# Editing an antibody against a DUF1858 protein

The starting design is an antibody Fv set against a DUF1858 domain-containing protein from Thermoflexus, possibly one domain of it.

Target: MIDPEWSIEELMERYPASREILVRYGMWCPVCTLSGLETLADAARVYGVEIERLIREIESKARASS

Starting design: VH: QVQLVQSGAEVKKPGSSVKVSCKASGGISRYSVISWVRQAPGQGLEWMGWILVGDGITNYAQKFQGRVIITADESSNTAYMELNSLKSEDTAVYYCAKLTIISERRGGYVHHPFPDIWGQGTMVTVSS VL: DIVLTQTPLSLPVSLGDQASISCRSSQSLLENYGNLALHWYLQKPGQSPKLLIYKVSNRASGVPDRFSGSGSGTDFTLKISRVEAEDLGVYFCSQFGRTSEQTFGAGTKLELK

A model of the two together, with the target as the first chain:
């Protein structure tokens, strides 16, 4: 279960598939040193991305990767 | 200081493939993003795709999806762009560019990528 | 995809003239609270493009202060207060879109009358 209050760094550690999804949404967090300072909820809010959809896409991608 | 040095000019026949290399003299890291952009004679700039080096994550322009393959080799500090099934309209100068990403705070963080360092370009001529 | 429309496509000038180049985006660049930004490049004959202005109004290193950028929403402008011979070439605007695609305007050729 993805927690919206995880840092982006924590999300990427637990769900590596999230990197591709984030960058494809224009969220360049995966390529910067600030990912430990941002939560998933804050990033979704700043970028205007619906967080439930984002979480579903990350979880779906992770399952498809086995 | 980073410089991007591209492979030399190529002359190709229709239906063949070309692979252009882009070597970073200051190195590339797993966090580097290399973009590929082409310019037909007398025309504007056309984005082809980019690669995030460490993960190998790519994003291709829809026009080139299925024909372009972008790869990177972090150990040799080199990115590659391969374009298949060449046609005469693929005659162009092909550029690589390294993105710079600037972050700013707006309640959270906003990240702005842009091509900053450009290679010298590689002329690819496709003719029968 | 975002379309960037530059006007004019050709801008004939005399040295010392003030020049102004427009770039209009098919979508607002303030969507997603400023995650979209507009950049300007100069391509001199036989050379690769070089960064001129990033994030609307910030001059790249070594760019003279006669260059200025402005704009918001869908309308952006690059101004040159006094054109010098080294400023001649093709100017492109550029941005990254919502799905991280790059887009360029068609270019504006700054040339002598």

Numbering runs sequentially along each chain. All structures, and all judgments of whether binding rises, falls or holds, come from computation rather than measurement.

The antibody gathers around the target's Trp28, touching it with heavy-chain Val33, Trp50, Leu99, His111 and Pro113 and light-chain Phe96 and Ser100. Heavy-chain CDR-H2 lies along the target helix bearing Arg19 and Arg24, while CDR-H3 reaches target Leu34, Glu38 and Tyr47.

Each trial modifies the working design, the best so far, and its edits are kept only where stated.

## Trial 1

What does light-chain T99Y do in CDR-L3?

It is predicted to be helpful and joins the working design. Threonine only grazes target Arg24, whereas tyrosine rests against target Tyr25, and this aromatic pairing plausibly supplies the gain. Nearby contacts shift too: heavy-chain Ile101 gains target Trp28, while light-chain Phe96 and Ser100 lose it.

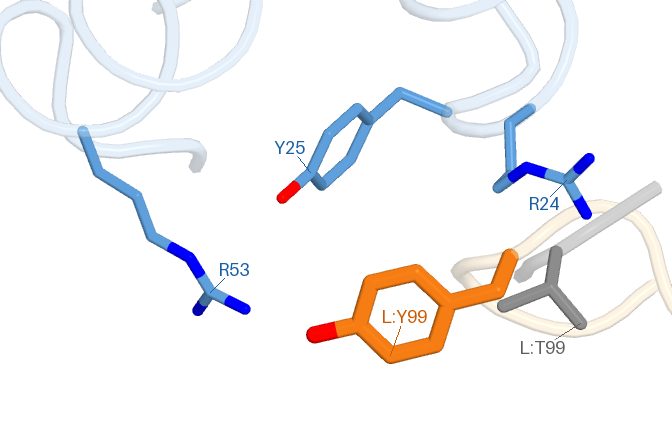
Light-chain T99Y near target Arg24 and Tyr25, with the old side chain gray, the new one orange and target residues blue. Each close-up shows one of several predicted models, with close polar atoms joined by dashes; the text follows the consensus of the predictions, so the two can differ.

## Trial 2

How do heavy-chain D55L and I57L fare together in CDR-H2?

The modelled interaction gets much weaker. Leu55 still touches target Arg19 but cannot form aspartate's salt bridge. Leu57 keeps target Glu20 and trades Arg19 for Val23. The lost charge pair is a likely cause, though neither edit is tested alone.

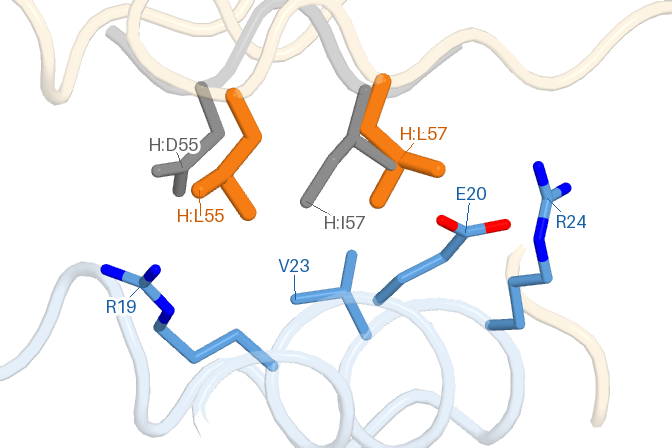
Heavy-chain D55L and I57L with target Arg19, Glu20, Val23 and Arg24.

## Trial 3

What follows from light-chain Y33A in CDR-L1?

Predicted binding is about the same. Tyrosine only brushes target Val46, and the much smaller alanine sits against that residue, so the ring seems to contribute little.

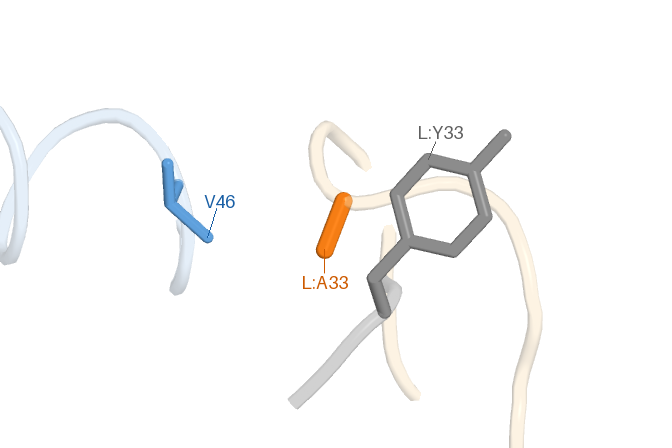
Light-chain Y33A beside target Val46.

## Trial 4

Does light-chain L38V, also in CDR-L1, make a difference?

The edit is predicted to be harmless, with no real gain. Neither leucine nor valine makes lasting contact with the target, and the swap preserves hydrophobic character.

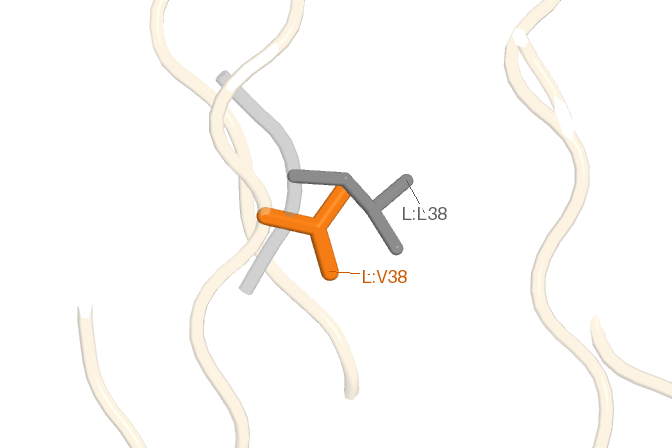
Light-chain L38V, with no target residue near enough to draw.

## Trial 5

What is the effect of heavy-chain N59K in CDR-H2?

The variant is predicted to bind far worse. Asparagine hydrogen-bonds to target Arg24, whereas lysine cannot accept such a bond and would bring positive charge toward arginine. This remains an inference, since the variant has no reliable modelled placement.

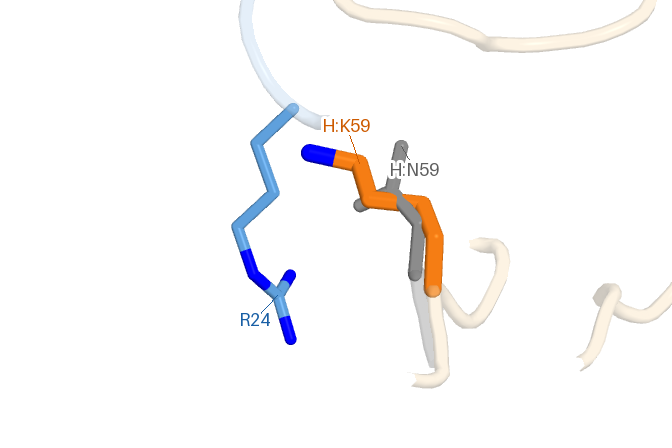
Heavy-chain N59K and target Arg24.

## Trial 6

What happens when heavy-chain Y31N accompanies light-chain S100R?

The modelled interaction is roughly unchanged. In CDR-H1, Tyr31 skims target Pro30, while Asn31 hydrogen-bonds to target Arg19 and meets Val31. In CDR-L3, Ser100 bonds to the target backbone at Val23, Arg24 and Gly26. Arginine keeps only the Arg24 bond but lies along Arg24 to Gly26.

Heavy-chain Asn59 loses its hydrogen bond, and light-chain Tyr99 leaves target Tyr25. Gains and losses may cancel.

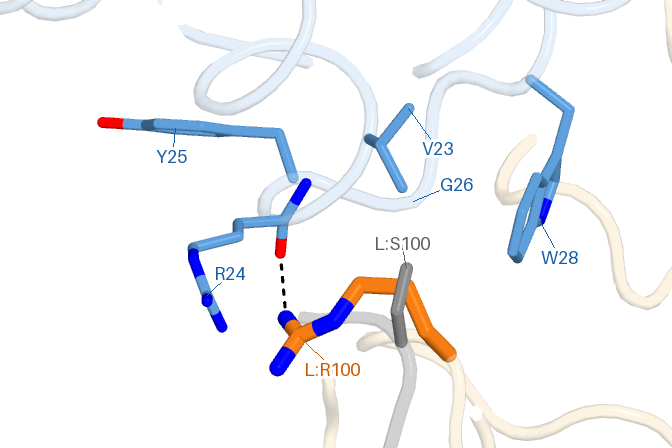
Light-chain S100R with target Val23 to Gly26 and Trp28.

## Trial 7

How does the light-chain pair G34P and S100G perform?

It is predicted to bind worse. Without serine's hydroxyl, position 100 gives up its bonds to the target backbone and merely grazes Trp28. Proline, at a CDR-L1 position that had no stable contact, just reaches target Val46. The heavy-chain Asn59 and light-chain Tyr99 contacts also disappear. Either edit could be responsible.

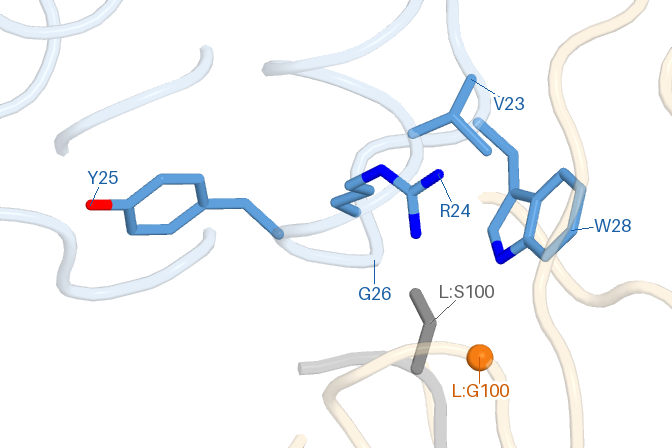
Light-chain S100G with target Val23 to Gly26 and Trp28.

## Trial 8

What comes of combining heavy-chain R30A and Y109I?

The modelled interaction gets much stronger, and both edits enter the working design. In CDR-H3, isoleucine keeps tyrosine's contacts with target Leu34 and Glu38 but drops Leu37, while heavy-chain His111 regains target Cys32. A compact hydrophobic side chain may let the loop settle better.

In CDR-H1, neither Arg30 nor alanine touches the target consistently. Arg30 does lie near target Arg19 in the starting design, so its removal may ease repulsion. The credit cannot be divided.

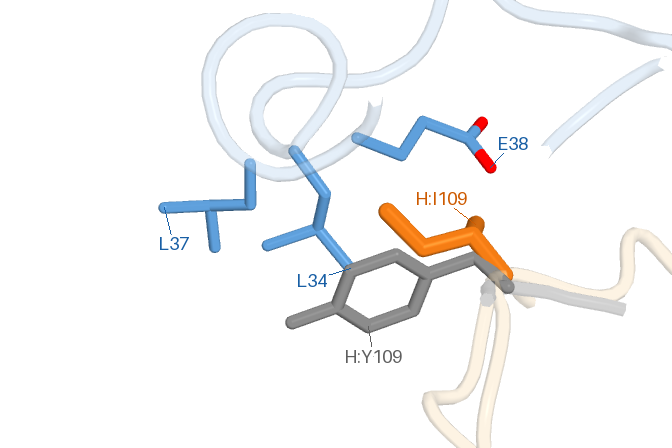
Heavy-chain Y109I with target Leu34, Leu37 and Glu38.

## Trial 9

What if heavy-chain I109R is paired with light-chain S100G?

The pair is predicted to be very harmful, and no dependable arrangement of the complex emerges. Arginine might pair with target Glu38 but would replace isoleucine's nonpolar contact with Leu34. Glycine removes the hydroxyl that bonds to the target's Val23 and Gly26 backbone, so arginine cannot be singled out.

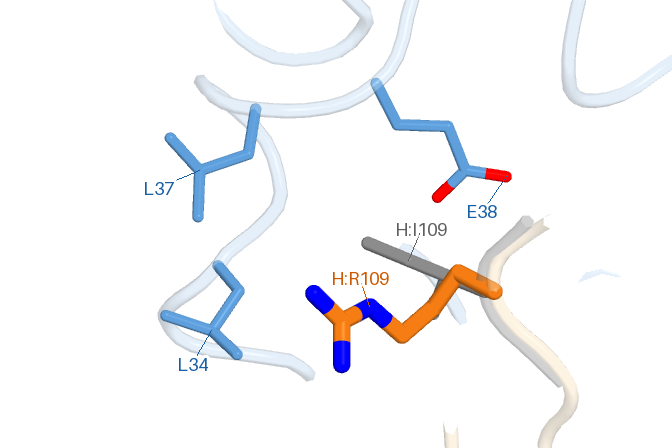
Heavy-chain I109R with target Leu34, Leu37 and Glu38.

## Trial 10

How does CDR-H3 respond to heavy-chain I101P and G108F?

This variant is predicted to bind much worse, and its position on the target is uncertain. Ile101 normally covers target Trp28 and Val31, while Gly108 lightly touches target Val46. Proline restricts the backbone and phenylalanine adds bulk, so either could distort the loop.

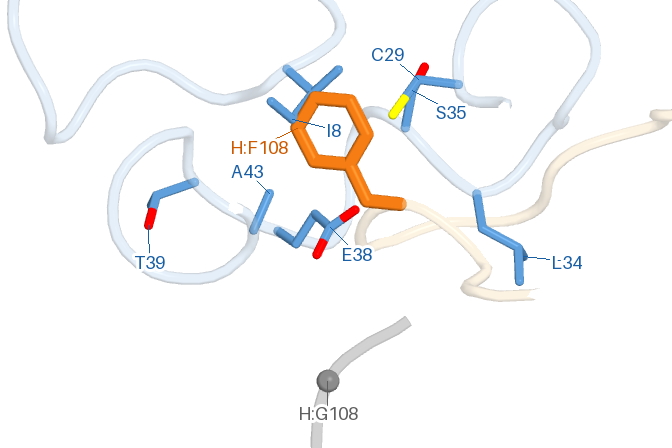
Heavy-chain G108F laid onto the earlier design's pose, with nearby target residues including Cys29, Leu34 and Glu38.

## Trial 11

What does light-chain S100G do alone?

The modelled interaction gets far weaker. Serine's hydrogen bonds to the backbone of target Val23 and Gly26 give way to faint contact with Arg24 and Gly26, and heavy-chain Ile101 slips off target Val31. This isolated edit suggests the hydroxyl is an anchor, and its loss could suffice to explain trials 7 and 9.

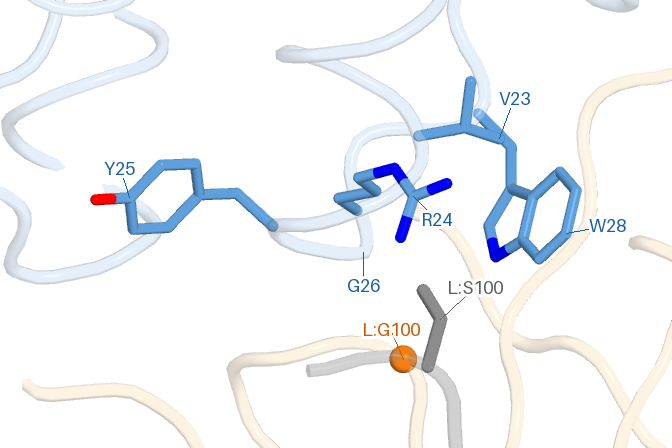
Light-chain S100G with target Val23 to Gly26 and Trp28.

## Trial 12

What is the result of heavy-chain P113D with light-chain S100T?

The design is predicted to bind far worse. Threonine has a hydroxyl yet fails to reproduce serine's bonds, only brushing target Arg24, perhaps because its methyl gets in the way. In CDR-H3, aspartate keeps proline's contact with target Trp28 but puts charge against a largely nonpolar ring. Both may contribute.

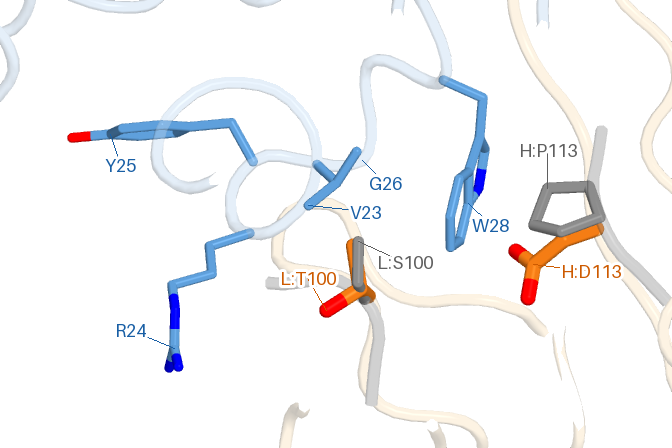
Light-chain S100T and heavy-chain P113D with target Val23 to Gly26 and Trp28.

## Trial 13

How do heavy-chain H111T and light-chain S100Y work out?

They are predicted to be very harmful together, leaving no trustworthy placement to inspect. His111 nestles among target Met27, Trp28, Cys32 and Tyr47, with a backbone hydrogen bond to Tyr47. Threonine probably fills that space poorly, and tyrosine is unlikely to reproduce serine's bonding geometry. Their effects are not separated.

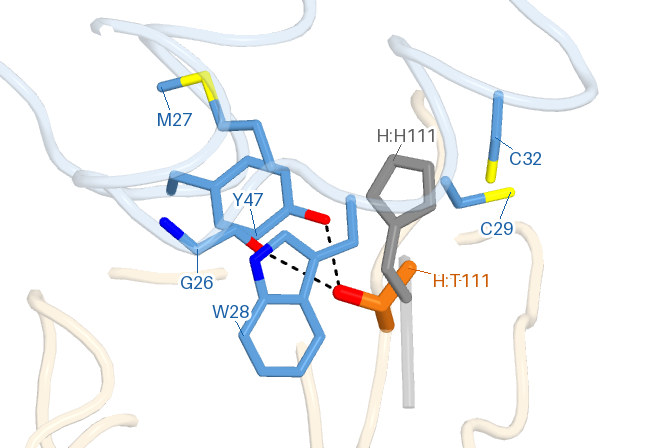
Heavy-chain H111T with target residues including Met27, Trp28, Cys32 and Tyr47.

## Trial 14

What happens with heavy-chain G108R and light-chain G34F?

The modelled interaction gets much weaker. Arg108 presses on target Val46 and Phe34 on target Tyr47, where the glycines make only glancing contact. These added contacts do not explain the loss. One or both loops may need glycine's flexibility or small size.

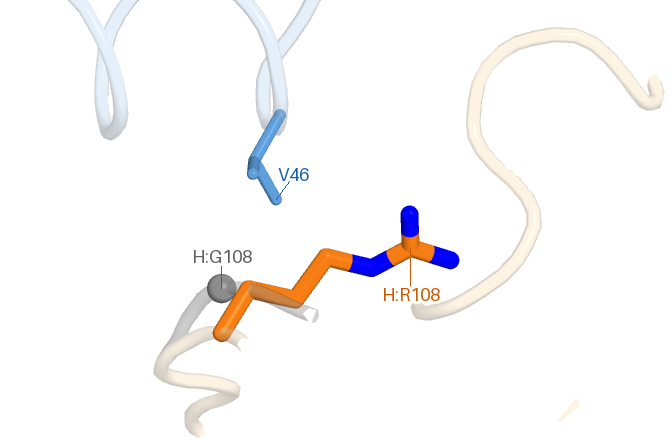
Heavy-chain G108R beside target Val46.

## Trial 15

How does light-chain Y33F compare with the working design?

Predicted binding stays about level. Tyr33 now rests on target Val46, and phenylalanine, lacking the hydroxyl, has no persistent contact. Together with trial 3, this suggests a tolerant position.

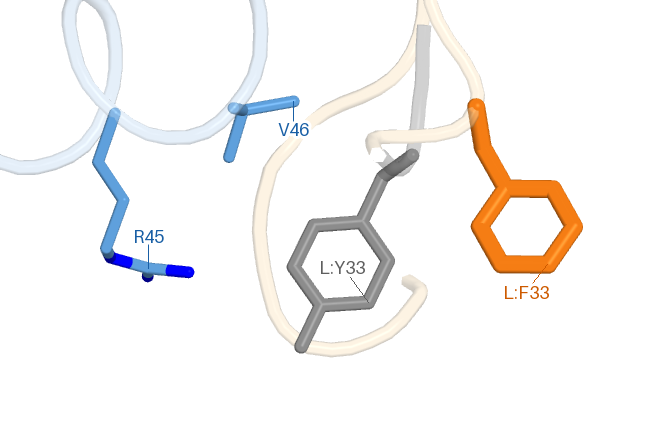
Light-chain Y33F near target Arg45 and Val46.

## Trial 16

What does light-chain R98Y do in CDR-L3?

It is predicted to be harmful. Arginine skims target Arg24, Tyr25 and Gly26, while tyrosine grazes only Tyr25. Such light contacts do not clearly account for the decline.

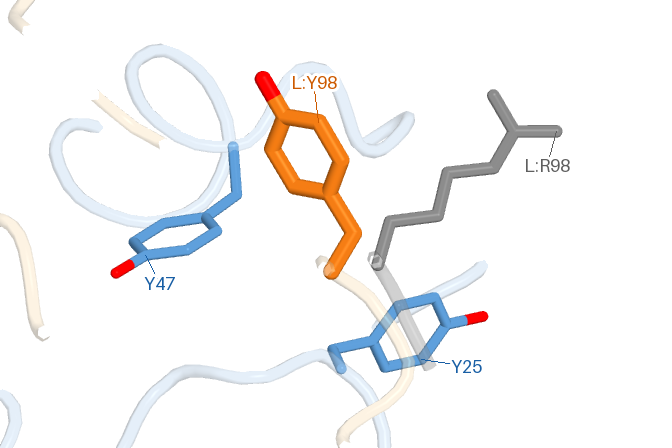
Light-chain R98Y with target Tyr25 and Tyr47.

## What the target wants from a binder

The best design comes from trial 8. It carries light-chain T99Y and heavy-chain R30A and Y109I, and is predicted to bind far better than the start.

Final design: VH: QVQLVQSGAEVKKPGSSVKVSCKASGGISAYSVISWVRQAPGQGLEWMGWILVGDGITNYAQKFQGRVIITADESSNTAYMELNSLKSEDTAVYYCAKLTIISERRGGIVHHPFPDIWGQGTMVTVSS VL: DIVLTQTPLSLPVSLGDQASISCRSSQSLLENYGNLALHWYLQKPGQSPKLLIYKVSNRASGVPDRFSGSGSGTDFTLKISRVEAEDLGVYFCSQFGRYSEQTFGAGTKLELK

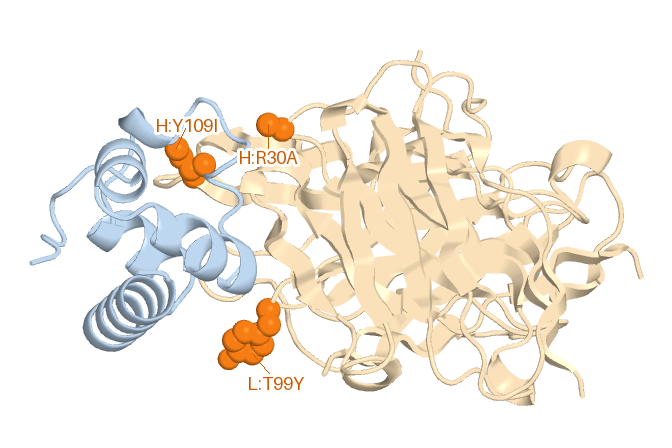
The final complex, with the target pale blue, the antibody pale orange and side chains that differ from the start as orange spheres.

The predictions favor largely nonpolar cover for target Trp28, supplied by heavy-chain Val33, Trp50, Ile101 and Pro113, with His111 fitting between Trp28 and Tyr47. They also favor an aromatic ring at light-chain 99 against target Tyr25 and, as a pair, compact hydrophobic Ile109 and small neutral Ala30 in the heavy chain.

The favored polar anchors are light-chain Ser100 for the target backbone, neutral heavy-chain Asn59 for target Arg24 and, less certainly, acidic heavy-chain Asp55 for target Arg19. Light-chain 33 and 38 tolerate the edits tried.

The predictions argue against lysine at heavy-chain 59, glycine at light-chain 100 and tyrosine at light-chain 98. Paired edits also suggest caution about new prolines in these loops and bulky replacements for the glycines at heavy-chain 108 and light-chain 34, even when they add contact.